The binder covers a mostly helical face of an antibiotic biosynthesis monooxygenase family protein from Tetrahymena thermophila, together with a neighbouring loop and strand. Greasy and charged side chains lie close together on this surface. The binder is a nanobody that reaches it with three loops, CDR1, CDR2 and CDR3. All structures and outcomes here are computed predictions, with no measured affinities behind them.

Target sequence: MADQKLRIVATIKVKPESRDQNLVNAFKALVEETKKEEGNISYILHNDVKDPNTFVFVEEWRSPADIEKHMKSPHFTGFVGKLKAHLVAAPQIVTIRPLL

Starting nanobody: DVQLVESGGGLVQPGGSLRLSCAASGDVGFIRATGWYRQAPGKQRELVATISIIGRLYYADSVKGRFTISRDNAKNTVYLQMNSLRPEDTAVYYCNAAMWYQADDDEGYWGQGTLVTVSS

The predicted pose of the binder on its target:
């Protein structure tokens, strides 16, 4: 079938005043719920080594349909709804596949 | 907030073509999916086509093979190329932007609509 595994790199920059343990706990909750999704292969949050206010998700999904199901899930939509006020800018999303 | 402005509607003969445009402005970075809906007189609004932020496409069965949705990210504009138009395609076409914080695709922002009339 044409549905293939996809990887996502999502970059999220938060306001300096929003970078605290409550924010980290919210990310942790999102990660825990996301890993329960059948279509999720991996979902790992990273911090930029030079900028503690920049977070990067590196994700792998079974199919594009599973990514869209994730984006409609309560744990995702609820998280984004609360996070939006704390962002410097909208998240950057890159959808990628291995080249080599 | 997101504002959507549709354009490209008009009167066309059966078998003809039209290209609709939906230009988005405002908080466009939080758009999860953009879609075209249509409403014919006396009927409920129906989904025609969507394009998600990851590029996945959906088409209603009634338009598959005739309509093509596409997106120009540099212009924040989504297009609906409508080919082989039929009288039953006559409707007001609405653009919708579904947001990342909304689960239902039709809860987002709506344009004012553009009329497409397919008639001899």
């Amino acid at each position: 079938m044409a549905d293939q595994k996809l990887r996502i790199v999502a970059t999220i920059k938060v306001k300096p005043e929003s970078r605290d343990q409550n924010l980290v706990n919210a990310f942790k909750a999102l990660v825990e719920e996301t890993k329960k999704e059948e279509g999720n292969i991996s979902y790992i949050l990273h911090n930029d080594v030079k900028d503690p206010n920049t977070f990067v998700f590196v994700e792998e999904w079974r199919s594009p349909a599973d990514i869209e199901k994730h984006m409609k899930s309560p744990h995702f939509t609820g998280f984004v709804g609360k996070l939006k006020a704390h962002l410097v800018a909208a998240p950057q999303i890159v959808t990628i596949r291995p080249l080599l | 907030d997101v504002q959507l402005v549709e354009s490209g509607g008009g009167l066309v003969q059966p078998g003809g073509s039209l290209r609709l445009s939906c230009a988005a402005s405002g908080d466009v970075g939080f758009i999860r999916a953009t879609g075209w809906y249509r409403q014919a007189p006396g009927k409920q609004r129906e989904l025609v086509a969507t394009i998600s932020i990851i590029g996945r496409l959906y088409y209603a069965d009634s338009v598959k093979g005739r309509f093509t949705i596409s997106r120009d990210n540099a212009k924040n504009t989504v297009y609906l190329q409508m080919n082989s138009l039929r009288p039953e395609d006559t409707a007001v076409y609405y653009c919708n932007a579904a947001m990342w914080y909304q689960a239902d695709d039709d809860e987002g922002y709506w344009g004012q609509g553009t009329l497409v009339t397919v008639s001899s």

Numbering runs sequentially along each chain and follows no antibody scheme. At the outset, the binder's CDR1 lies near the target's Lys84 and Pro91, CDR2 gathers around its Glu68, and CDR3 spans the surface from its Lys72 to its Ile93. Each trial makes one or two swaps in the reference, the best design so far, which is initially the starting nanobody.

Trial 1 puts asparagine in place of both Arg32 in CDR1 and Asp105 in CDR3, and the predicted effect on binding is strongly unfavorable. Arg32 rests against the target's Met71 and Lys72, while Asp105 forms a salt bridge with that lysine. Short, neutral asparagine offers neither the reach nor the charge, which may be why the variant finds no reliable placement. Neither swap is kept.

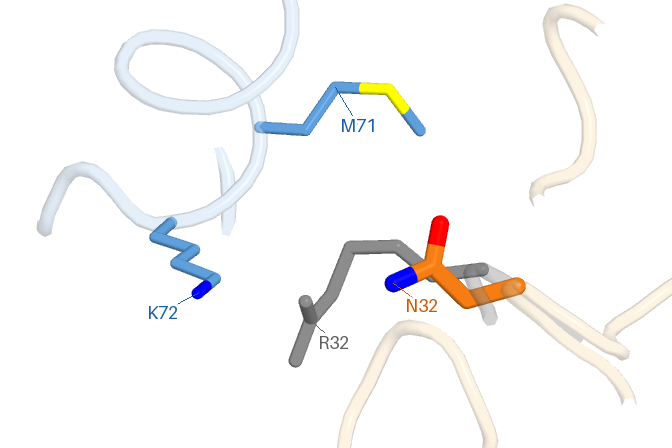
Asparagine in place of Arg32 beside Met71 and Lys72, with the old side chain gray, the new one orange and target residues blue, as in all the close-ups. Throughout, dashed lines are the polar contacts of just the one model drawn; the text goes by what most predictions agree on, which may be fewer bonds.

In trial 2, valine in place of both Ile53 in CDR2 and Tyr101 in CDR3 sharply decreases the binder's predicted affinity. Ile53 touches the target's Met71, and Tyr101 lies against its Lys84. Valine is shorter than either and may fall short of these partners, but with no dependable model of the complex, the two losses cannot be separated. The reference stands.

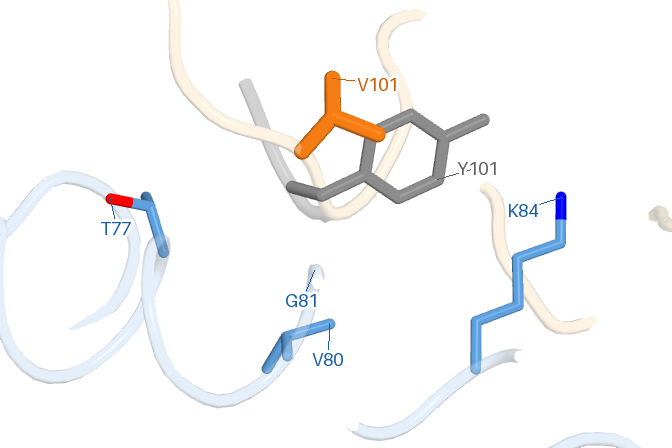
Valine in place of Tyr101, with the target's Thr77, Val80, Gly81 and Lys84.

Trial 3 has alanine in place of Ile54 and tryptophan in place of Arg56, both in CDR2. For modelled binding, the pair is highly detrimental. Ile54 covers the target's Pro64, Ile67 and Glu68; Arg56 lies along Pro64 and Ala65 and pairs its charge with Glu68. Removing hydrophobic bulk and a salt bridge together plausibly explains why the variant has no convincing position. It is discarded.

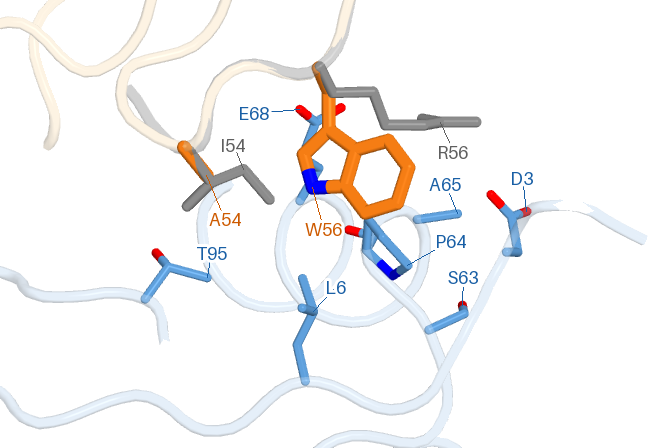
Alanine in place of Ile54 and tryptophan in place of Arg56, overlaid on the earlier pose near the target's Pro64, Ala65 and Glu68.

Trial 4 brings tyrosine in place of Phe30 in CDR1 and lysine in place of Tyr58 in CDR2; relative to the reference, predicted binding improves. Tyr30 keeps the old ring's contacts with the target's Lys84, Leu87, Ala90 and Pro91 and adds Val80. Tyr58 has no consistent partner, whereas Lys58 makes a salt bridge with the target's Glu68, though it also approaches the like-charged Lys72. The binder's Ile54 loses touch with Glu68. Either swap could supply the gain, and both enter the reference.

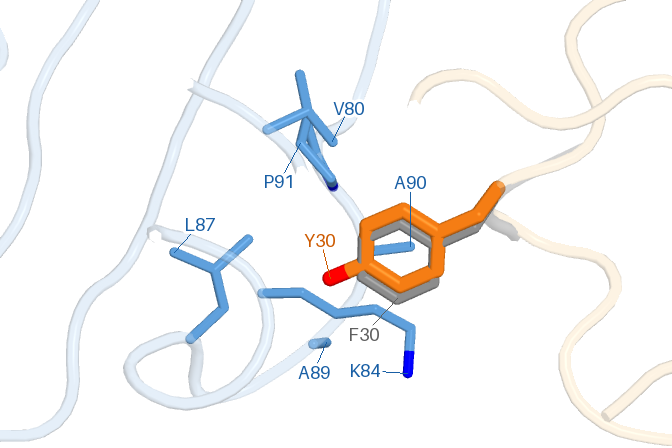
Tyrosine in place of Phe30 among the target's Val80, Lys84, Leu87, Ala90 and Pro91.

Trial 5 has tryptophan in place of Asp105, with an unfavorable effect on predicted binding. The ring leans on the target's Lys72, but the salt bridge is gone. The binder's Arg32 also leaves Lys72, and its Trp100 leaves the target's Met71. An acid seems to suit this lysine better than a ring does, so Asp105 stays.

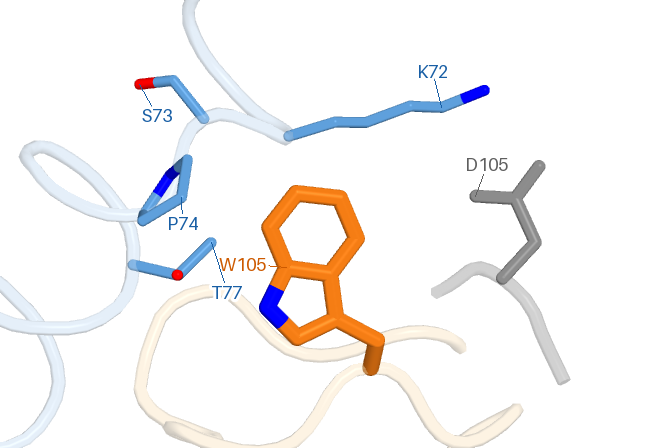
Tryptophan in place of Asp105 near the target's Lys72 and Pro74, with the old binder overlaid on the new pose.

In trial 6, asparagine in place of Gly29 and lysine in place of Tyr30, both in CDR1, greatly decrease the computed affinity. Gly29 only grazes the target's Ala90, but Tyr30 covers a largely hydrophobic patch. Lysine would bring a positive charge beside the target's Lys84, and losing glycine could restrict the loop. These remain guesses, since the docking is uncertain, and both swaps are dropped.

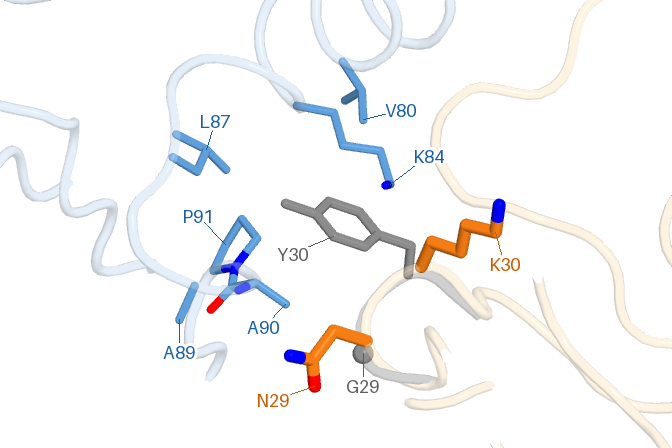
Asparagine in place of Gly29 and lysine in place of Tyr30, overlaid on the earlier pose near the target's Lys84, Leu87 and Ala90.

Trial 7 puts tryptophan in place of Tyr30 and glutamine in place of Ala103 in CDR3. For binding to the target, the combination is predicted to be beneficial. Trp30 meets the same target residues as tyrosine, with a broader ring. Where Ala103 merely brushes the target's Lys72 and Thr77, Gln103 hydrogen-bonds to the Lys72 backbone and settles against Pro74 and Thr77. Both are plausible contributors, neither is isolated, and the pair is carried forward.

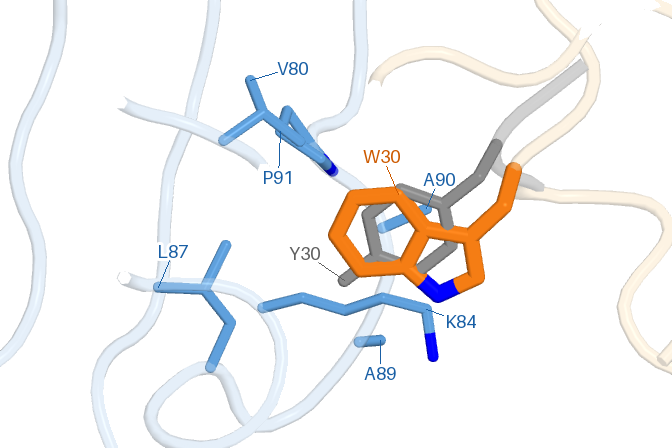
Tryptophan in place of Tyr30, with the target's Val80, Lys84, Leu87, Ala90 and Pro91.

With leucine in place of Trp30 and tyrosine in place of Lys58 in trial 8, modelled binding deteriorates steeply. Leu30 only skims the target's Lys84, Leu87 and Pro91, suggesting that hydrophobicity without breadth is insufficient here, and Tyr58 gives up the salt bridge to Glu68. Contacts gained from the binder's Ile54 to Glu68 and from its Tyr101 to Gly81 do not compensate. The reference is unchanged.

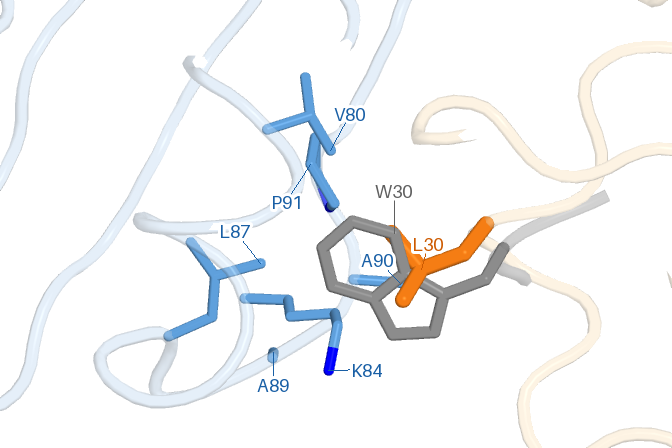
Leucine in place of Trp30, with the target's Lys84, Leu87 and Pro91.

Trial 9 uses valine in place of Ile53 and aspartate in place of Ile54, and the expected effect on binding is very unfavorable. The isoleucines cover the target's Met71, Pro64 and Ile67. Aspartate would put a charge on that greasy surface, close to the acidic Glu68, although valine may share the blame. No trustworthy arrangement emerges, and both isoleucines remain.

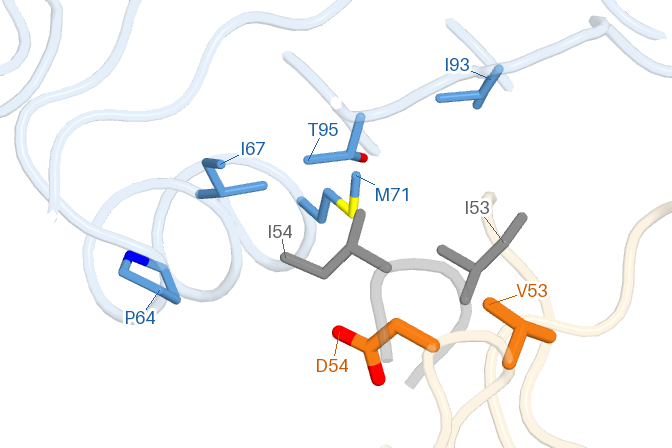
Valine in place of Ile53 and aspartate in place of Ile54, near the target's Pro64, Ile67 and Met71.

In trial 10, aspartate in place of Trp30 drastically decreases the binder's predicted affinity, and the complex can no longer be modelled with confidence. This lone swap isolates the position. An acid might in principle pair with the target's Lys84, but covering Val80, Leu87, Ala90 and Pro91 appears to matter far more. Trp30 stays.

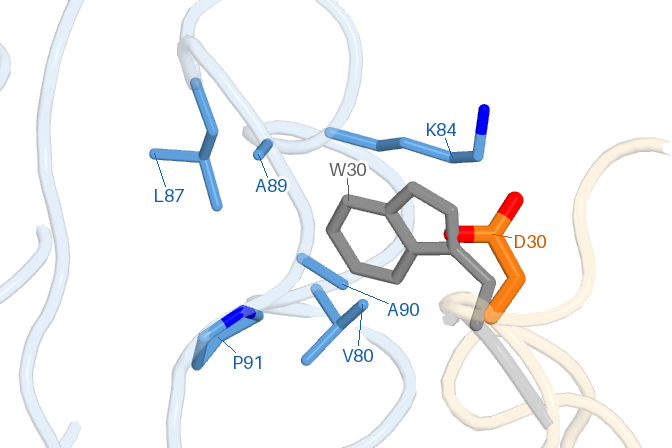
Aspartate in place of Trp30, overlaid on the earlier pose near the target's Val80, Lys84, Leu87 and Pro91.

Trial 11 has glycine in place of Arg32 and asparagine in place of Tyr101. For computed binding, this is severely detrimental. Glycine has no side chain to reach the target's Met71 and Lys72. Asn101 touches the target's Thr77 instead of Val80 and Lys84, where the tyrosine now lies. Relieving the like-charge encounter between Arg32 and Lys72 evidently does not repay these losses, and the variant is set aside.

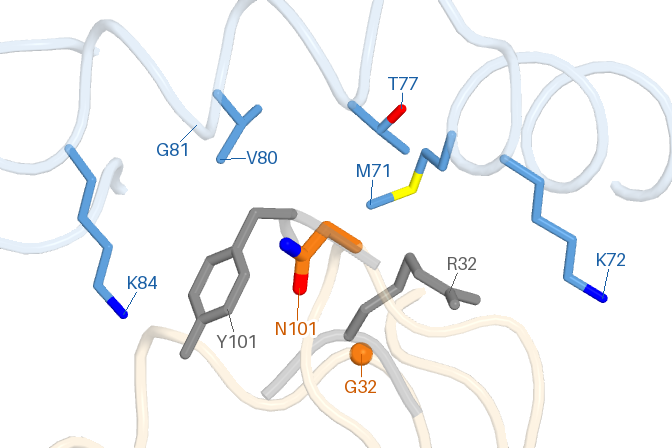
Glycine in place of Arg32 and asparagine in place of Tyr101, with the target's Met71, Lys72, Thr77, Val80 and Lys84.

Trial 12 puts alanine in place of Gly29 and phenylalanine in place of Trp100 in CDR3; predicted binding persists essentially unchanged. Ala29 grazes the target's Ala90 as glycine does. Phe100 retains the target's Met71, Phe76 and Ile93 but lets go of Val80 and Pro91, so those last contacts may be dispensable at this position. Without a gain, neither swap is adopted.

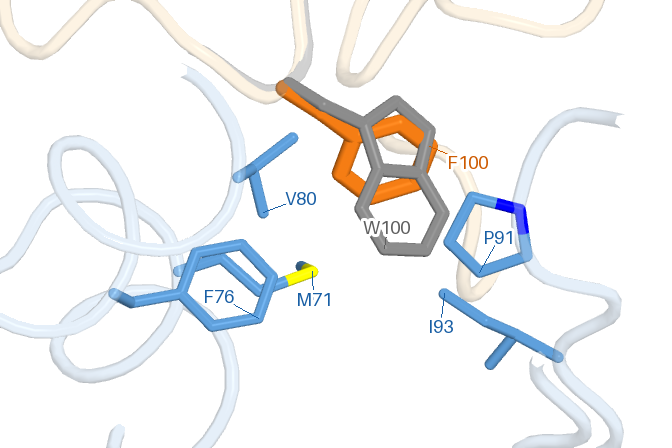
Phenylalanine in place of Trp100 among the target's Met71, Phe76, Val80, Pro91 and Ile93.

Trial 13 has leucine in place of Trp100, and the predicted effect on binding is favorable. Of the tryptophan's target partners, Met71, Phe76, Val80, Pro91 and Ile93, leucine keeps only Phe76. The contacts do not explain the gain; perhaps a smaller, more flexible side chain lets the surrounding loops settle more comfortably. Leu100 joins the reference.

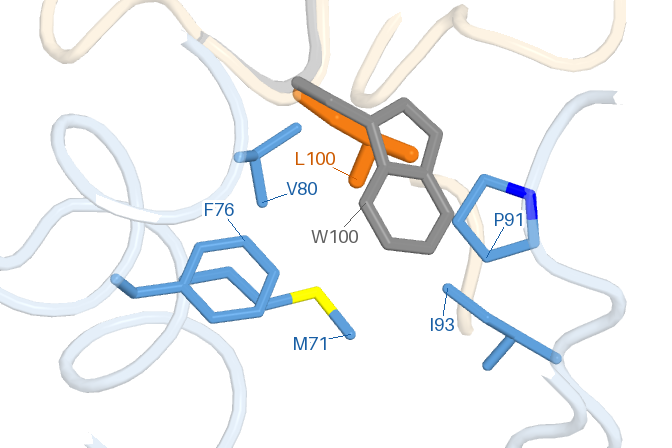
Leucine in place of Trp100, with the target's Met71, Phe76, Val80, Pro91 and Ile93.

In trial 14, tryptophan in place of Arg32 decreases the modelled affinity. The ring keeps the target's Met71 but exchanges Lys72 for Glu68, while the binder's Ile53 shifts from Met71 to the target's Ile93. Arginine's slender chain may fit here without disturbing its neighbour, which would outweigh its awkward charge beside Lys72. It is retained.

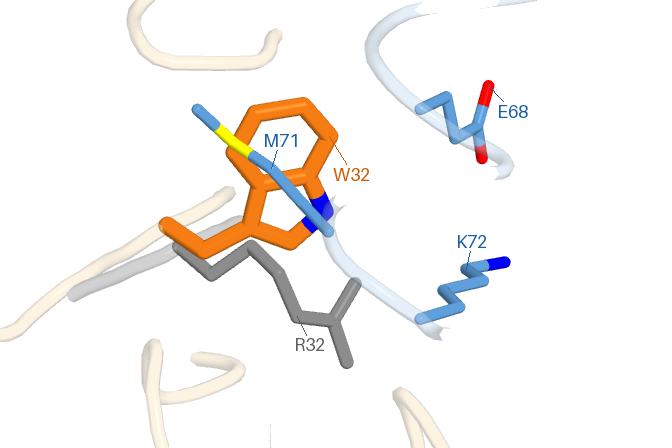
Tryptophan in place of Arg32, with the target's Glu68, Met71 and Lys72.

Trial 15 brings asparagine in place of Ser52 in CDR2 and glutamate in place of Asp105. For binding to the target, the pair is predicted to be about neutral. Asn52 loses serine's hydrogen bond to the target's Glu68 and hardly reaches it. Glu105 preserves the salt bridge to Lys72 but comes near the like-charged Glu68. Either acid seems workable, and the serine's bond may be minor. The reference stands.

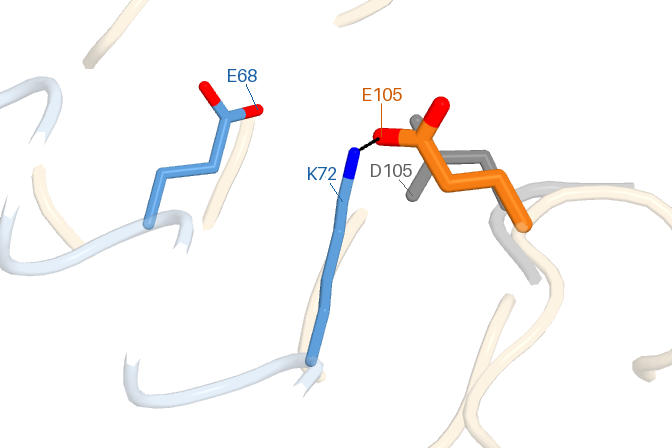
Glutamate in place of Asp105, with the target's Glu68 and Lys72.

With isoleucine in place of Leu57 in CDR2, trial 16 leaves expected binding much the same as in the reference. Neither side chain makes lasting contact with the target, so exchanging these similar residues probably gives it little to sense. Leu57 stays.

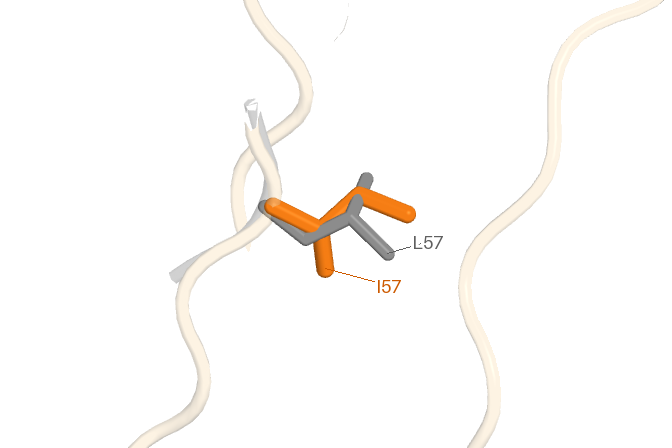
Isoleucine in place of Leu57, with no target residue near enough to draw.

Trial 17 puts phenylalanine in place of Leu100, with an unfavorable computed effect on binding. The ring adds the target's Met71 and Ile93 to the contact with Phe76, yet leucine prevails, as it does over tryptophan. More contact is not necessarily a better fit, and aromatic bulk may crowd this spot. Leu100 is kept.

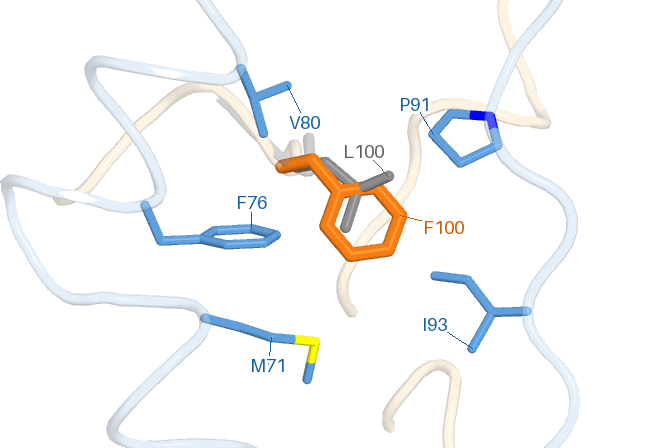
Phenylalanine in place of Leu100, with the target's Met71, Phe76 and Ile93.

In trial 18, leucine in place of Tyr101 decreases the binder's predicted affinity. Both side chains touch the target's Val80 and Lys84, so the contacts alone give no reason. A flat ring may lie better along the lysine's chain, which would also fit the trials containing valine and asparagine here. Tyr101 remains.

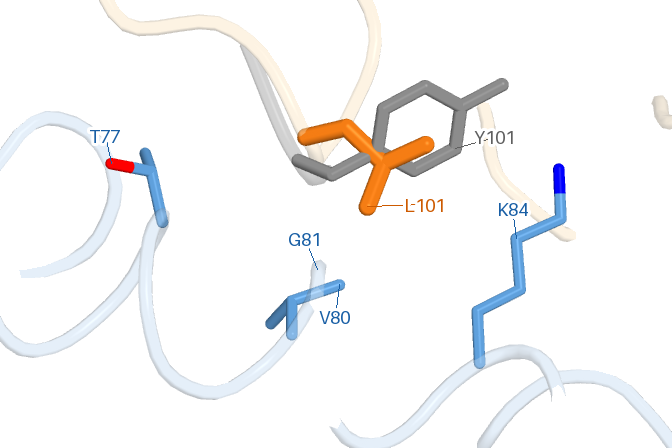
Leucine in place of Tyr101, with the target's Thr77, Val80, Gly81 and Lys84.

The best design overall comes from trial 13 and differs from the start by Trp30, Lys58, Leu100 and Gln103. It is predicted to bind far better, with a confidently modelled interface. In this model Lys58 remains near the target's Lys72 but no longer shows its salt bridge to Glu68, so its contribution is uncertain.

Final nanobody: DVQLVESGGGLVQPGGSLRLSCAASGDVGWIRATGWYRQAPGKQRELVATISIIGRLKYADSVKGRFTISRDNAKNTVYLQMNSLRPEDTAVYYCNAAMLYQQDDDEGYWGQGTLVTVSS

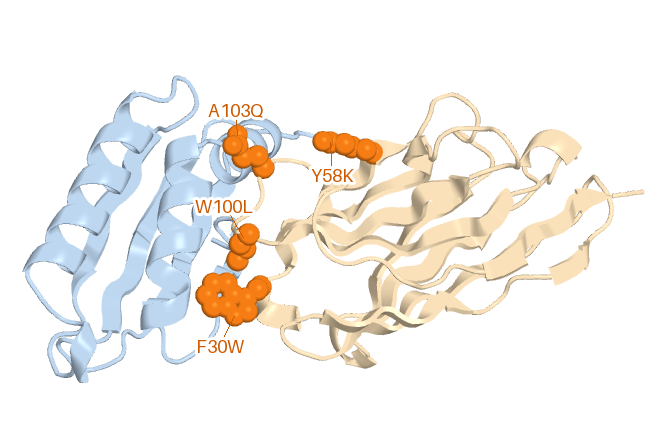
The whole final complex, with the target pale blue, the binder pale orange and side chains that differ from the start as orange spheres.

The predictions favor a broad aromatic residue at binder position 30, over the target's Val80, Lys84, Leu87, Ala90 and Pro91, and a tyrosine at 101 beside Val80 and Lys84. At 100, facing the target's Phe76, they prefer leucine to either ring tried. Around the target's Lys72, they favor arginine at 32, an acid at 105 and, on the evidence of a paired swap, glutamine at 103 to reach the backbone. In CDR2, again judging from paired swaps, they support isoleucines at 53 and 54 over the target's Met71, Pro64 and Ile67, with Arg56 countering its Glu68. Binder positions 29, 52 and 57 appear to tolerate conservative changes. The things to avoid are small or charged residues at 30, bulky rings at 32, 100 and 105, loss of the ring at 101, and trimming or charging the hydrophobic part of CDR2.